Designing a minibinder for an Oscillibacter phage tail terminator family protein

The target was a phage tail terminator family protein from Oscillibacter.

Target sequence: MITSNDIIAAVSGAVEKLFPSEPVYENLVPQDFSRPCNLVELIGITLGELSPGGVELLYTYRITDFVEVDERHNSHLPLLDLRTMLLVGLFAKGYLKAGDRALKVRSCTTAHNLDFTETTAILSLAYSRTDFDPAAVLPTMEQLTLQTNTKEDTSI

Starting binder: GRRIRVRLTPPGRLELYSEDGEFLAAARIPLPADREIESATATGDLDDGTFTLNVKFADGTTETYTIRWRDRNR

Computed backbone of the complex, before any changes:
Amino acid sequence: MITSNDIIAAVSGAVEKLFPSEPVYENLVPQDFSRPCNLVELIGITLGELSPGGVELLYTYRITDFVEVDERHNSHLPLLDLRTMLLVGLFAKGYLKAGDRALKVRSCTTAHNLDFTETTAILSLAYSRTDFDPAAVLPTMEQLTLQTNTKEDTSI
Amino acid sequence: GRRIRVRLTPPGRLELYSEDGEFLAAARIPLPADREIESATATGDLDDGTFTLNVKFADGTTETYTIRWRDRNR
């Protein structure tokens, strides 16, 4: 089963590929971090209804791009705009792969500040309601005759 | 105070966990092509607001990073 750790790793991995010479941090930054770098944070998870038998989890991730600044703490606006467009571009195809799942991009919004930008993505995964049943979370030894259930494993 | 465990996931993601196995944070630190992380440990605990990440490289050298919880106000 995919976890929030799997998803944040996919987001941070995408940022790393975009800016391969820059550090990417998840949830925490070093006290004396160097610019430029990015911080990826899970802001929250929301459970939503899709249908009588289906739900979705909405994962909200925020990417904070601590852009380079000069000695007066001023950023370079054209580069800031470019970096923002690149970060939004990570979500432009409408999905993000994490593990064996593809999360649908529900939204991607940005905010600019003087010395950092924020890119916030809401990523959706659909589940059957029975995927949250404690019995469905446990691994099962057999799969074929259980195709009427919503899962690959039912016990461990 | 609870201690912090460190796990390295190749090619270079350093993952931080509580002793109970809860994922806390990670870092992807860019490295020169000829430098590889061998191991890493953390000193400090979750209640202190900061901790030290000690990274050992395959060439025998070490580096130390001070990490602060939730420091986004820069």

Every structure and binding effect here was predicted by computer, not measured.

Our first mutant combined Phe23Leu, Pro30Gln and Ile67Val. The binder's Phe23 had rested on target Asn5 and Ile8, its Pro30 on target Ser21, Glu22 and Pro23, and its Ile67 on target Leu28. The change was predicted to destabilize binding severely. No reliable pose emerged, and with three contact sites altered, no single swap could be blamed.

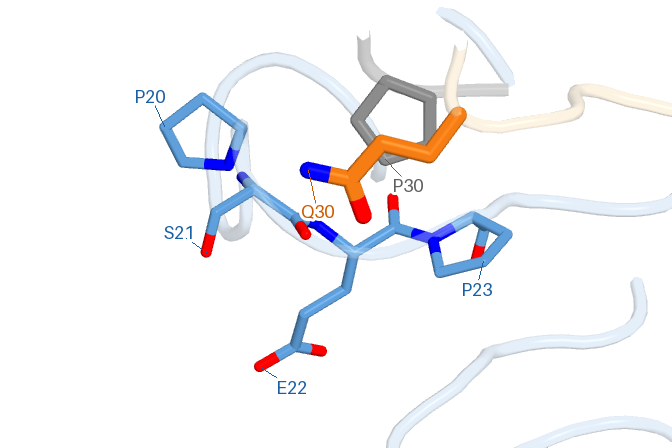
Pro30Gln laid onto the parent's pose near target Ser21, Glu22 and Pro23, with the old side chain gray, the new one orange and target residues blue. Throughout, dashed lines are the polar contacts of just the one model drawn; some don't hold up in repeat predictions, and the text doesn't count them.

Next came Pro30Gln and Ile67Val alone, altering the same contacts with the target's Ser21 to Pro23 loop and Leu28. The predicted verdict was very unfavorable, again without a credible pose. So the loss did not require Phe23Leu.

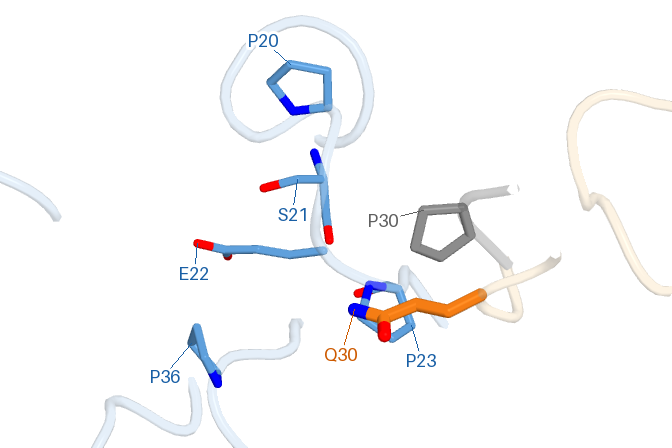
Pro30Gln laid onto the parent's pose beside target Pro20 through Pro23 and Pro36.

Then we had Arg5Tyr, Ile67Tyr and Trp69Leu. Binder Arg5 had no lasting target contact, while Ile67 and Trp69 both leaned on target Leu28. This mutant was predicted to outbind the parent and took its place. In a shifted pose, Tyr67 spanned target Leu28, Val29 and Pro30, Leu69 kept Leu28, and Tyr5 stayed clear, though binder Thr66 stopped packing against target Gln31. A broad ring plausibly covered that nonpolar stretch better, but the three swaps shared the credit.

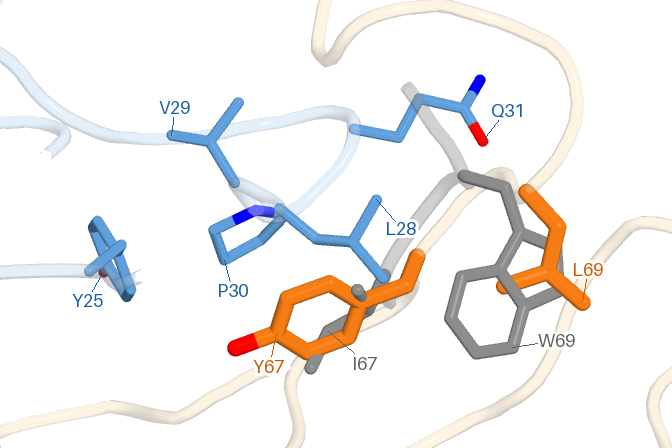
Ile67Tyr and Trp69Leu, with the old binder laid onto the new pose, near target Leu28, Val29 and Pro30.

The next mutant paired Arg3Glu with Arg28Lys. Binder Arg3 made no steady contact. Arg28, however, formed salt bridges with target Glu16 and Glu26, hydrogen-bonded to Ser12 and the backbone of Ala9, and paired its own backbone with Val24. Predicted affinity worsened sharply, and no pose could be trusted. Lysine keeps the charge, but probably could not serve as many partners as arginine's flat, branched tip.

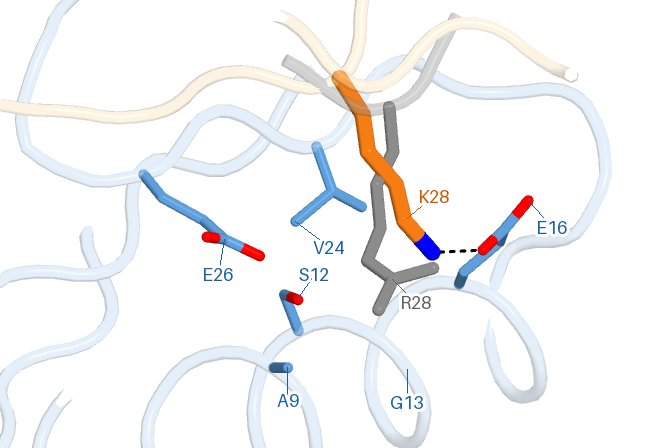
Arg28Lys among target Ala9, Ser12, Glu16 and Glu26.

Arg28Lys was also tried with Arg68Tyr, altering that same network and a binder residue lying against target Gln31. Computed affinity went far down, with no dependable pose. The shared lysine became the likelier culprit, although it was never tested alone.

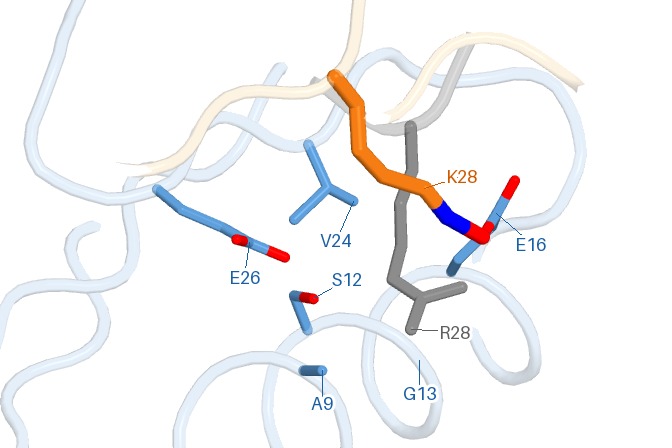
Arg28Lys beside target Ser12, Glu16, Val24 and Glu26.

With Arg7Gln and Ala42Asn, we moved to a binder arginine that only grazed target Leu144 and an alanine with no regular contact. The pair was predicted to be strongly destabilizing for binding. No convincing pose formed, which those sparse contacts did not explain.

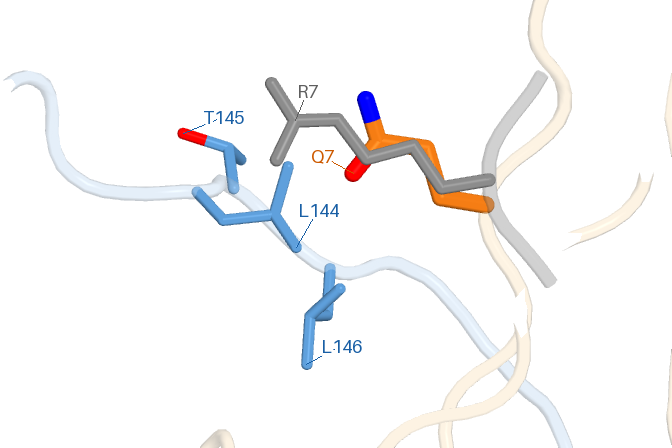
Arg7Gln near target Leu144, Thr145 and Leu146.

Another mutant joined Arg3Pro, at a position off the interface, to Pro30Gln, where the binder met target Ser21, Glu22 and Pro23. The modelled verdict was heavily unfavorable, and the pose uncertain. Every mutant carrying Gln30 had now fared badly, suggesting that proline's compact, rigid ring suited this spot.

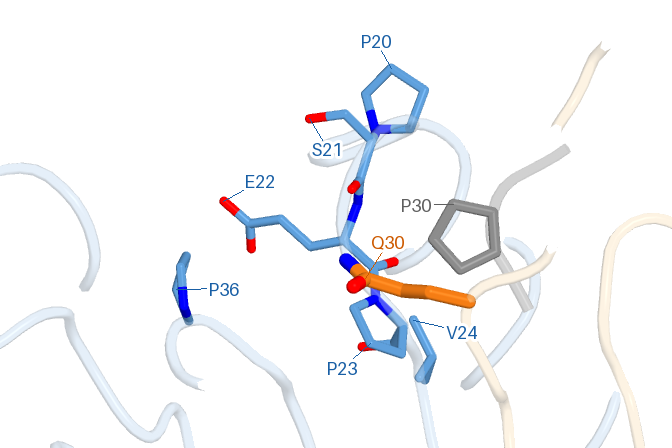
Pro30Gln laid onto the parent's pose near target Pro20 through Val24.

Then came Arg7Asp and Tyr65Glu. Binder Arg7 had brushed target Leu144, and Tyr65 had sat against target Pro30. The mutant was predicted to underperform the parent by a wide margin. The pose moved, and neither new residue held a contact. A charged carboxylate was presumably a poor partner for a proline ring, though Asp7 may also have mattered.

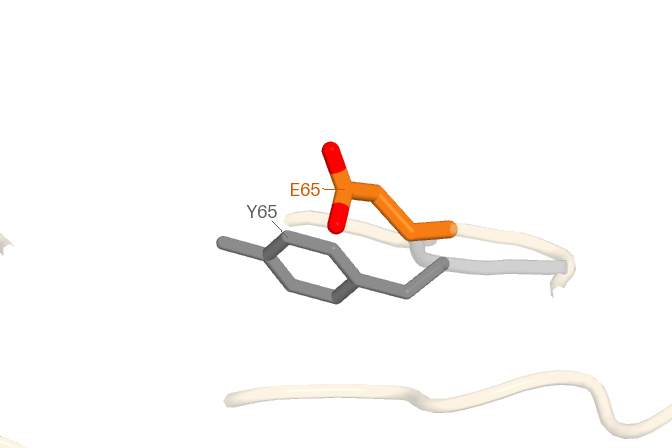
Tyr65Glu, with the old binder laid onto the new pose and no target residue close enough to draw.

Glu15Asp and Arg74Met changed a binder residue that just reached target Asn5 and another with no stable contact. Expected affinity worsened greatly. The pose was unreliable, and the old contacts offered no clear reason.

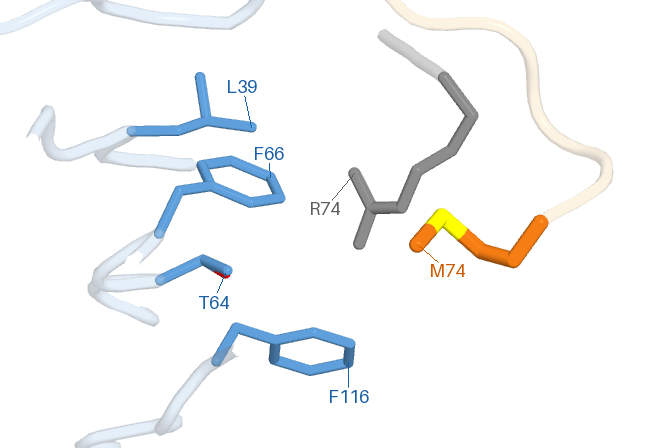
Arg74Met laid onto the parent's pose near target Leu39, Thr64, Phe66 and Phe116.

Next were Ala26Ile and Phe51Tyr. Binder Ala26 had lain against target Glu26, their backbones hydrogen-bonded, and Phe51 had touched target Leu28. Predicted affinity dropped steeply, leaving no trustworthy pose. A branched side chain may have crowded the paired strands, or the added hydroxyl may have been unwelcome near the leucine.

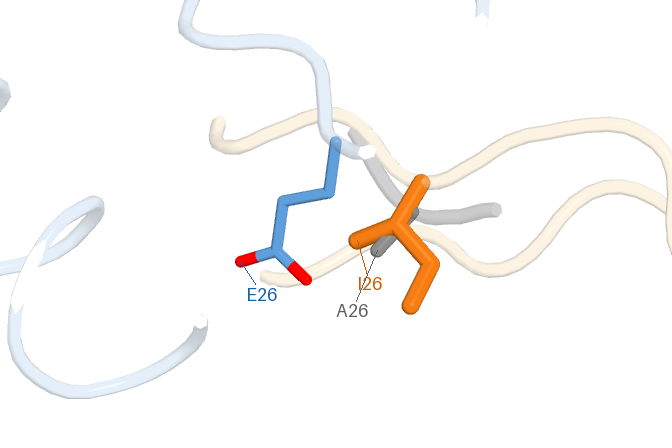
Ala26Ile beside target Glu26.

We then had Arg13Leu, Phe23Gln and Leu24Ser. Binder Arg13 had hydrogen-bonded to target Asn5, rested on Ala9 and formed a salt bridge with Glu26. Phe23 had covered target Asn5 and Ile8, and Leu24 had a backbone hydrogen bond to target Asn27. The computed effect on binding was severely destabilizing, with no settled pose. Leucine could not supply Arg13's polar bonds, a plausible cause among several.

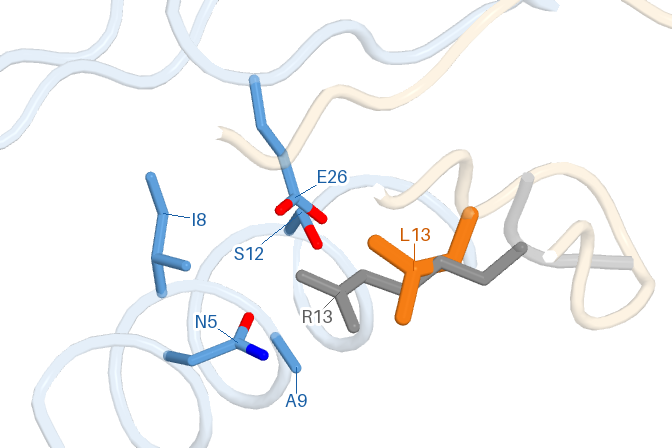
Arg13Leu laid onto the parent's pose near target Asn5, Ala9 and Glu26.

The following mutant carried Ile4Met, Tyr67Leu and Asn73Glu. Of the old residues, only Tyr67 steadily touched the target, across Leu28, Val29 and Pro30. The prediction was decidedly unfavorable. As the pose shifted, Leu67 kept Leu28 and Pro30 but lost Val29, and binder Tyr65 came off target Pro30. Binder Arg68 gained a backbone hydrogen bond to Val29, but that apparently did not make up for the thinner packing.

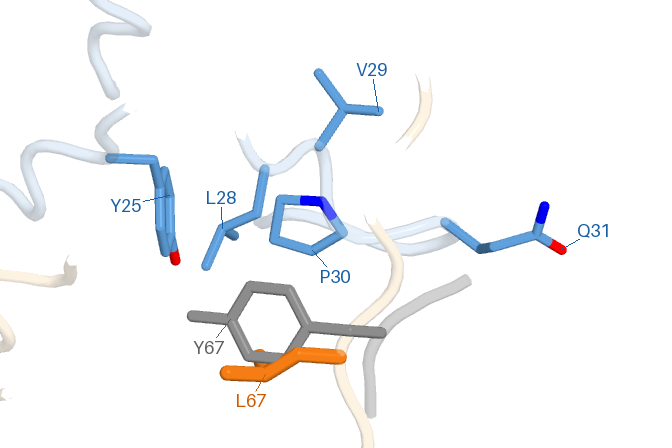
Tyr67Leu near target Leu28, Val29 and Pro30.

Leu16Met and Ala58Thr changed two binder residues with no persistent target contact. The mutant was predicted to bind better than the parent, and both swaps were carried forward. The pose shifted, but neither new side chain engaged the target, so contacts did not account for the gain.

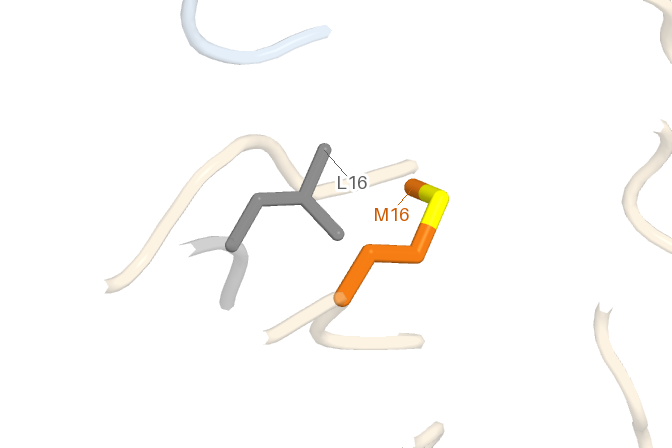
Leu16Met, with no target residue close enough to draw.

Then came Leu24Lys, Ile29Val and Tyr67His. Binder Leu24 had its backbone bond to target Asn27, Ile29 skimmed target Glu16, and Tyr67 covered target Leu28 through Pro30. Modelled affinity worsened considerably. Lys24 kept the bond and Val29 grazed target Tyr25, but His67 only brushed target Pro30. The binder's strand seemed to slip, as the backbone pairing with target Gln31 passed from Thr66 to Arg68, and Leu69 replaced Tyr65 on target Pro30. A smaller, more polar ring may have anchored it poorly.

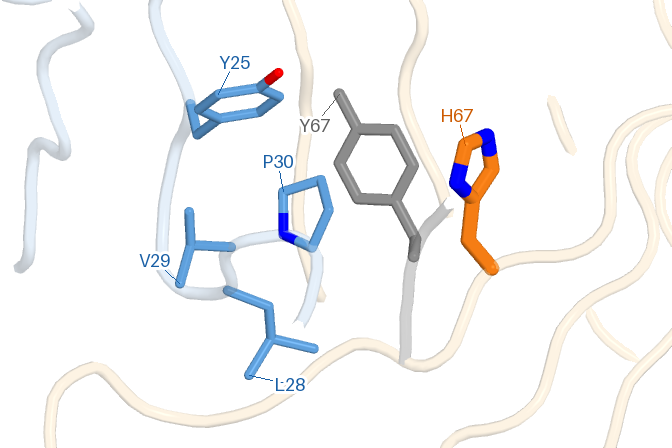
Tyr67His near target Tyr25, Leu28, Val29 and Pro30.

Another mutant combined Ala25Trp, Arg28Val and Tyr67Ile. Binder Ala25 and Tyr67 had both touched target Leu28, and Arg28 had bridged target Glu16 and Glu26. Predicted affinity fell a long way, and no credible pose remained. Valine could form neither salt bridge, isoleucine offered less surface than tyrosine, and tryptophan may have been too bulky.

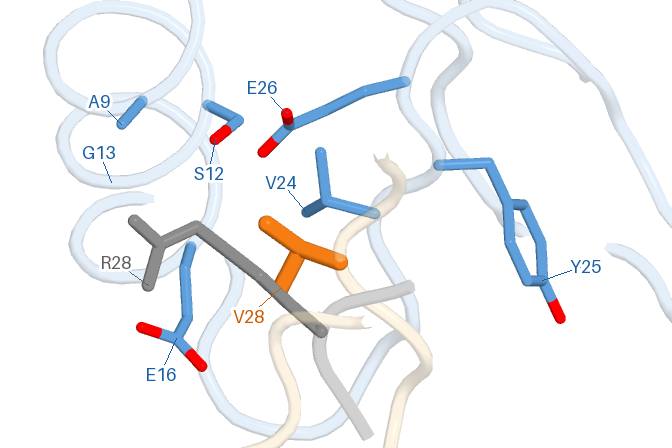
Arg28Val laid onto the parent's pose among target Ser12, Glu16 and Glu26.

Arg13Met, Tyr17Glu and Arg28Gln replaced both binder arginines that paired with target Glu26, plus a tyrosine lightly touching target Asn5. The set was predicted to destabilize binding greatly, and its pose was doubtful. Removing two positive charges and adding a negative one probably left a poor match for the target's glutamates.

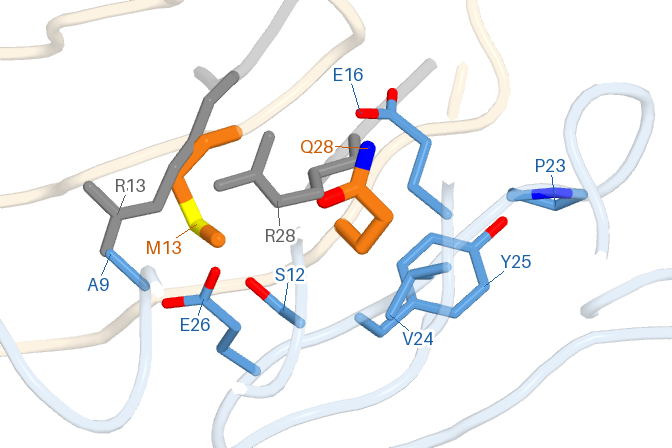
Arg28Gln and Arg13Met laid onto the parent's pose near target Ala9, Ser12, Glu16 and Glu26.

Next we had Gly12Asn and Tyr65Leu. Binder Gly12 had no steady contact, and Tyr65 lay on target Pro30. The computed verdict was favorable, and this mutant became the parent. In an adjusted pose, Asn12 hydrogen-bonded to target Glu16, while Leu65 kept the proline contact. The new bond may have helped, and position 65 seemed to need nonpolar surface more than a ring, but the swaps were not separated.

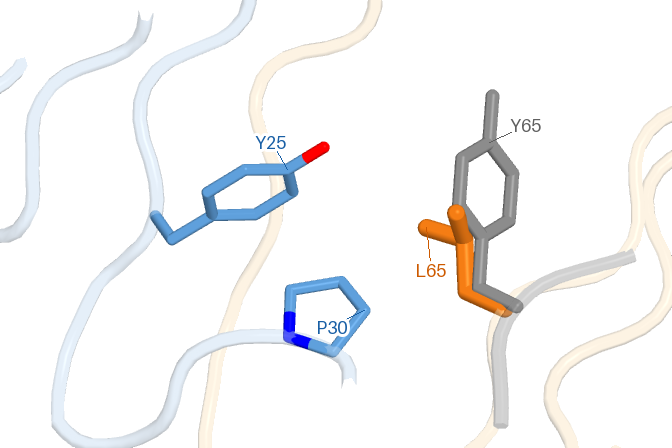
Tyr65Leu, with the old binder laid onto the new pose, near target Tyr25 and Pro30.

Tyr5Ser and Glu22Val changed two binder residues that did not regularly meet the target. The mutant was predicted to roughly match the parent, which we kept. The pose moved, but neither new residue made a lasting contact, suggesting that Tyr5 was dispensable.

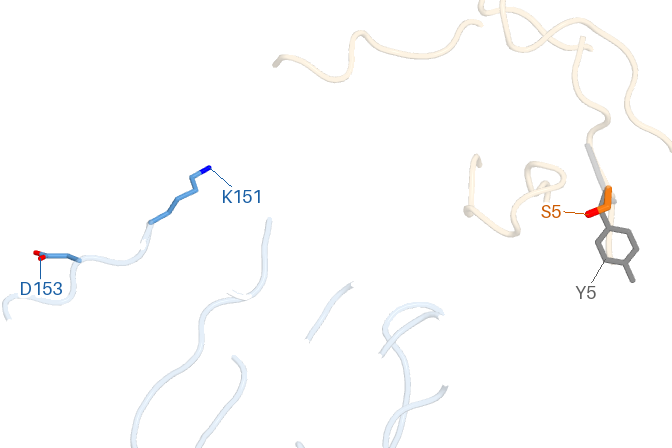
Tyr5Ser near target Lys151 and Asp153.

The best design therefore carried Arg5Tyr, Gly12Asn, Leu16Met, Ala58Thr, Tyr65Leu, Ile67Tyr and Trp69Leu. It was predicted to bind far better than the starting binder, with a confidently modelled interface.

Final binder: GRRIYVRLTPPNRLEMYSEDGEFLAAARIPLPADREIESATATGDLDDGTFTLNVKFTDGTTETLTYRLRDRNR

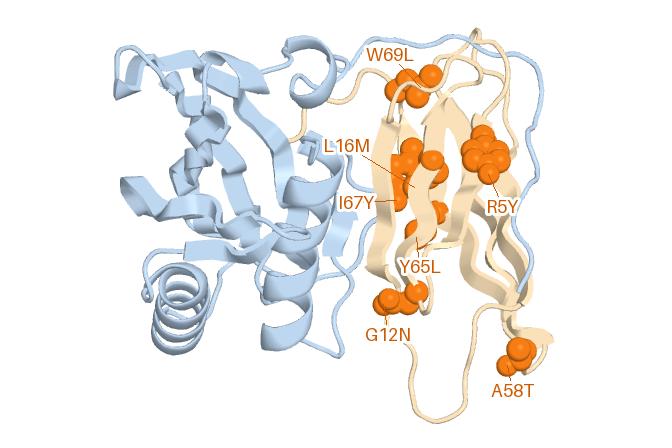
The whole final complex, with the target pale blue, the binder pale orange and side chains that differ from the start as orange spheres.

So what did this target want? The predictions favored a binder strand paired with target Val24 and Glu26, keeping small alanines at binder positions 25 and 26. They favored arginines at 13 and 28 facing the target's glutamates and helix, with Asn12 adding a hydrogen bond to Glu16, and a proline at 30 against target Ser21 to Pro23. Over the target's Leu28, Val29 and Pro30, they favored a broad tyrosine at 67 and a nonpolar residue such as leucine at 65.

They argued against replacing either arginine, even with lysine at 28, and against glutamine at 30, a smaller side chain at 67 or a negative charge at 65. Because the swaps always came in groups, these preferences remained inferences about individual positions.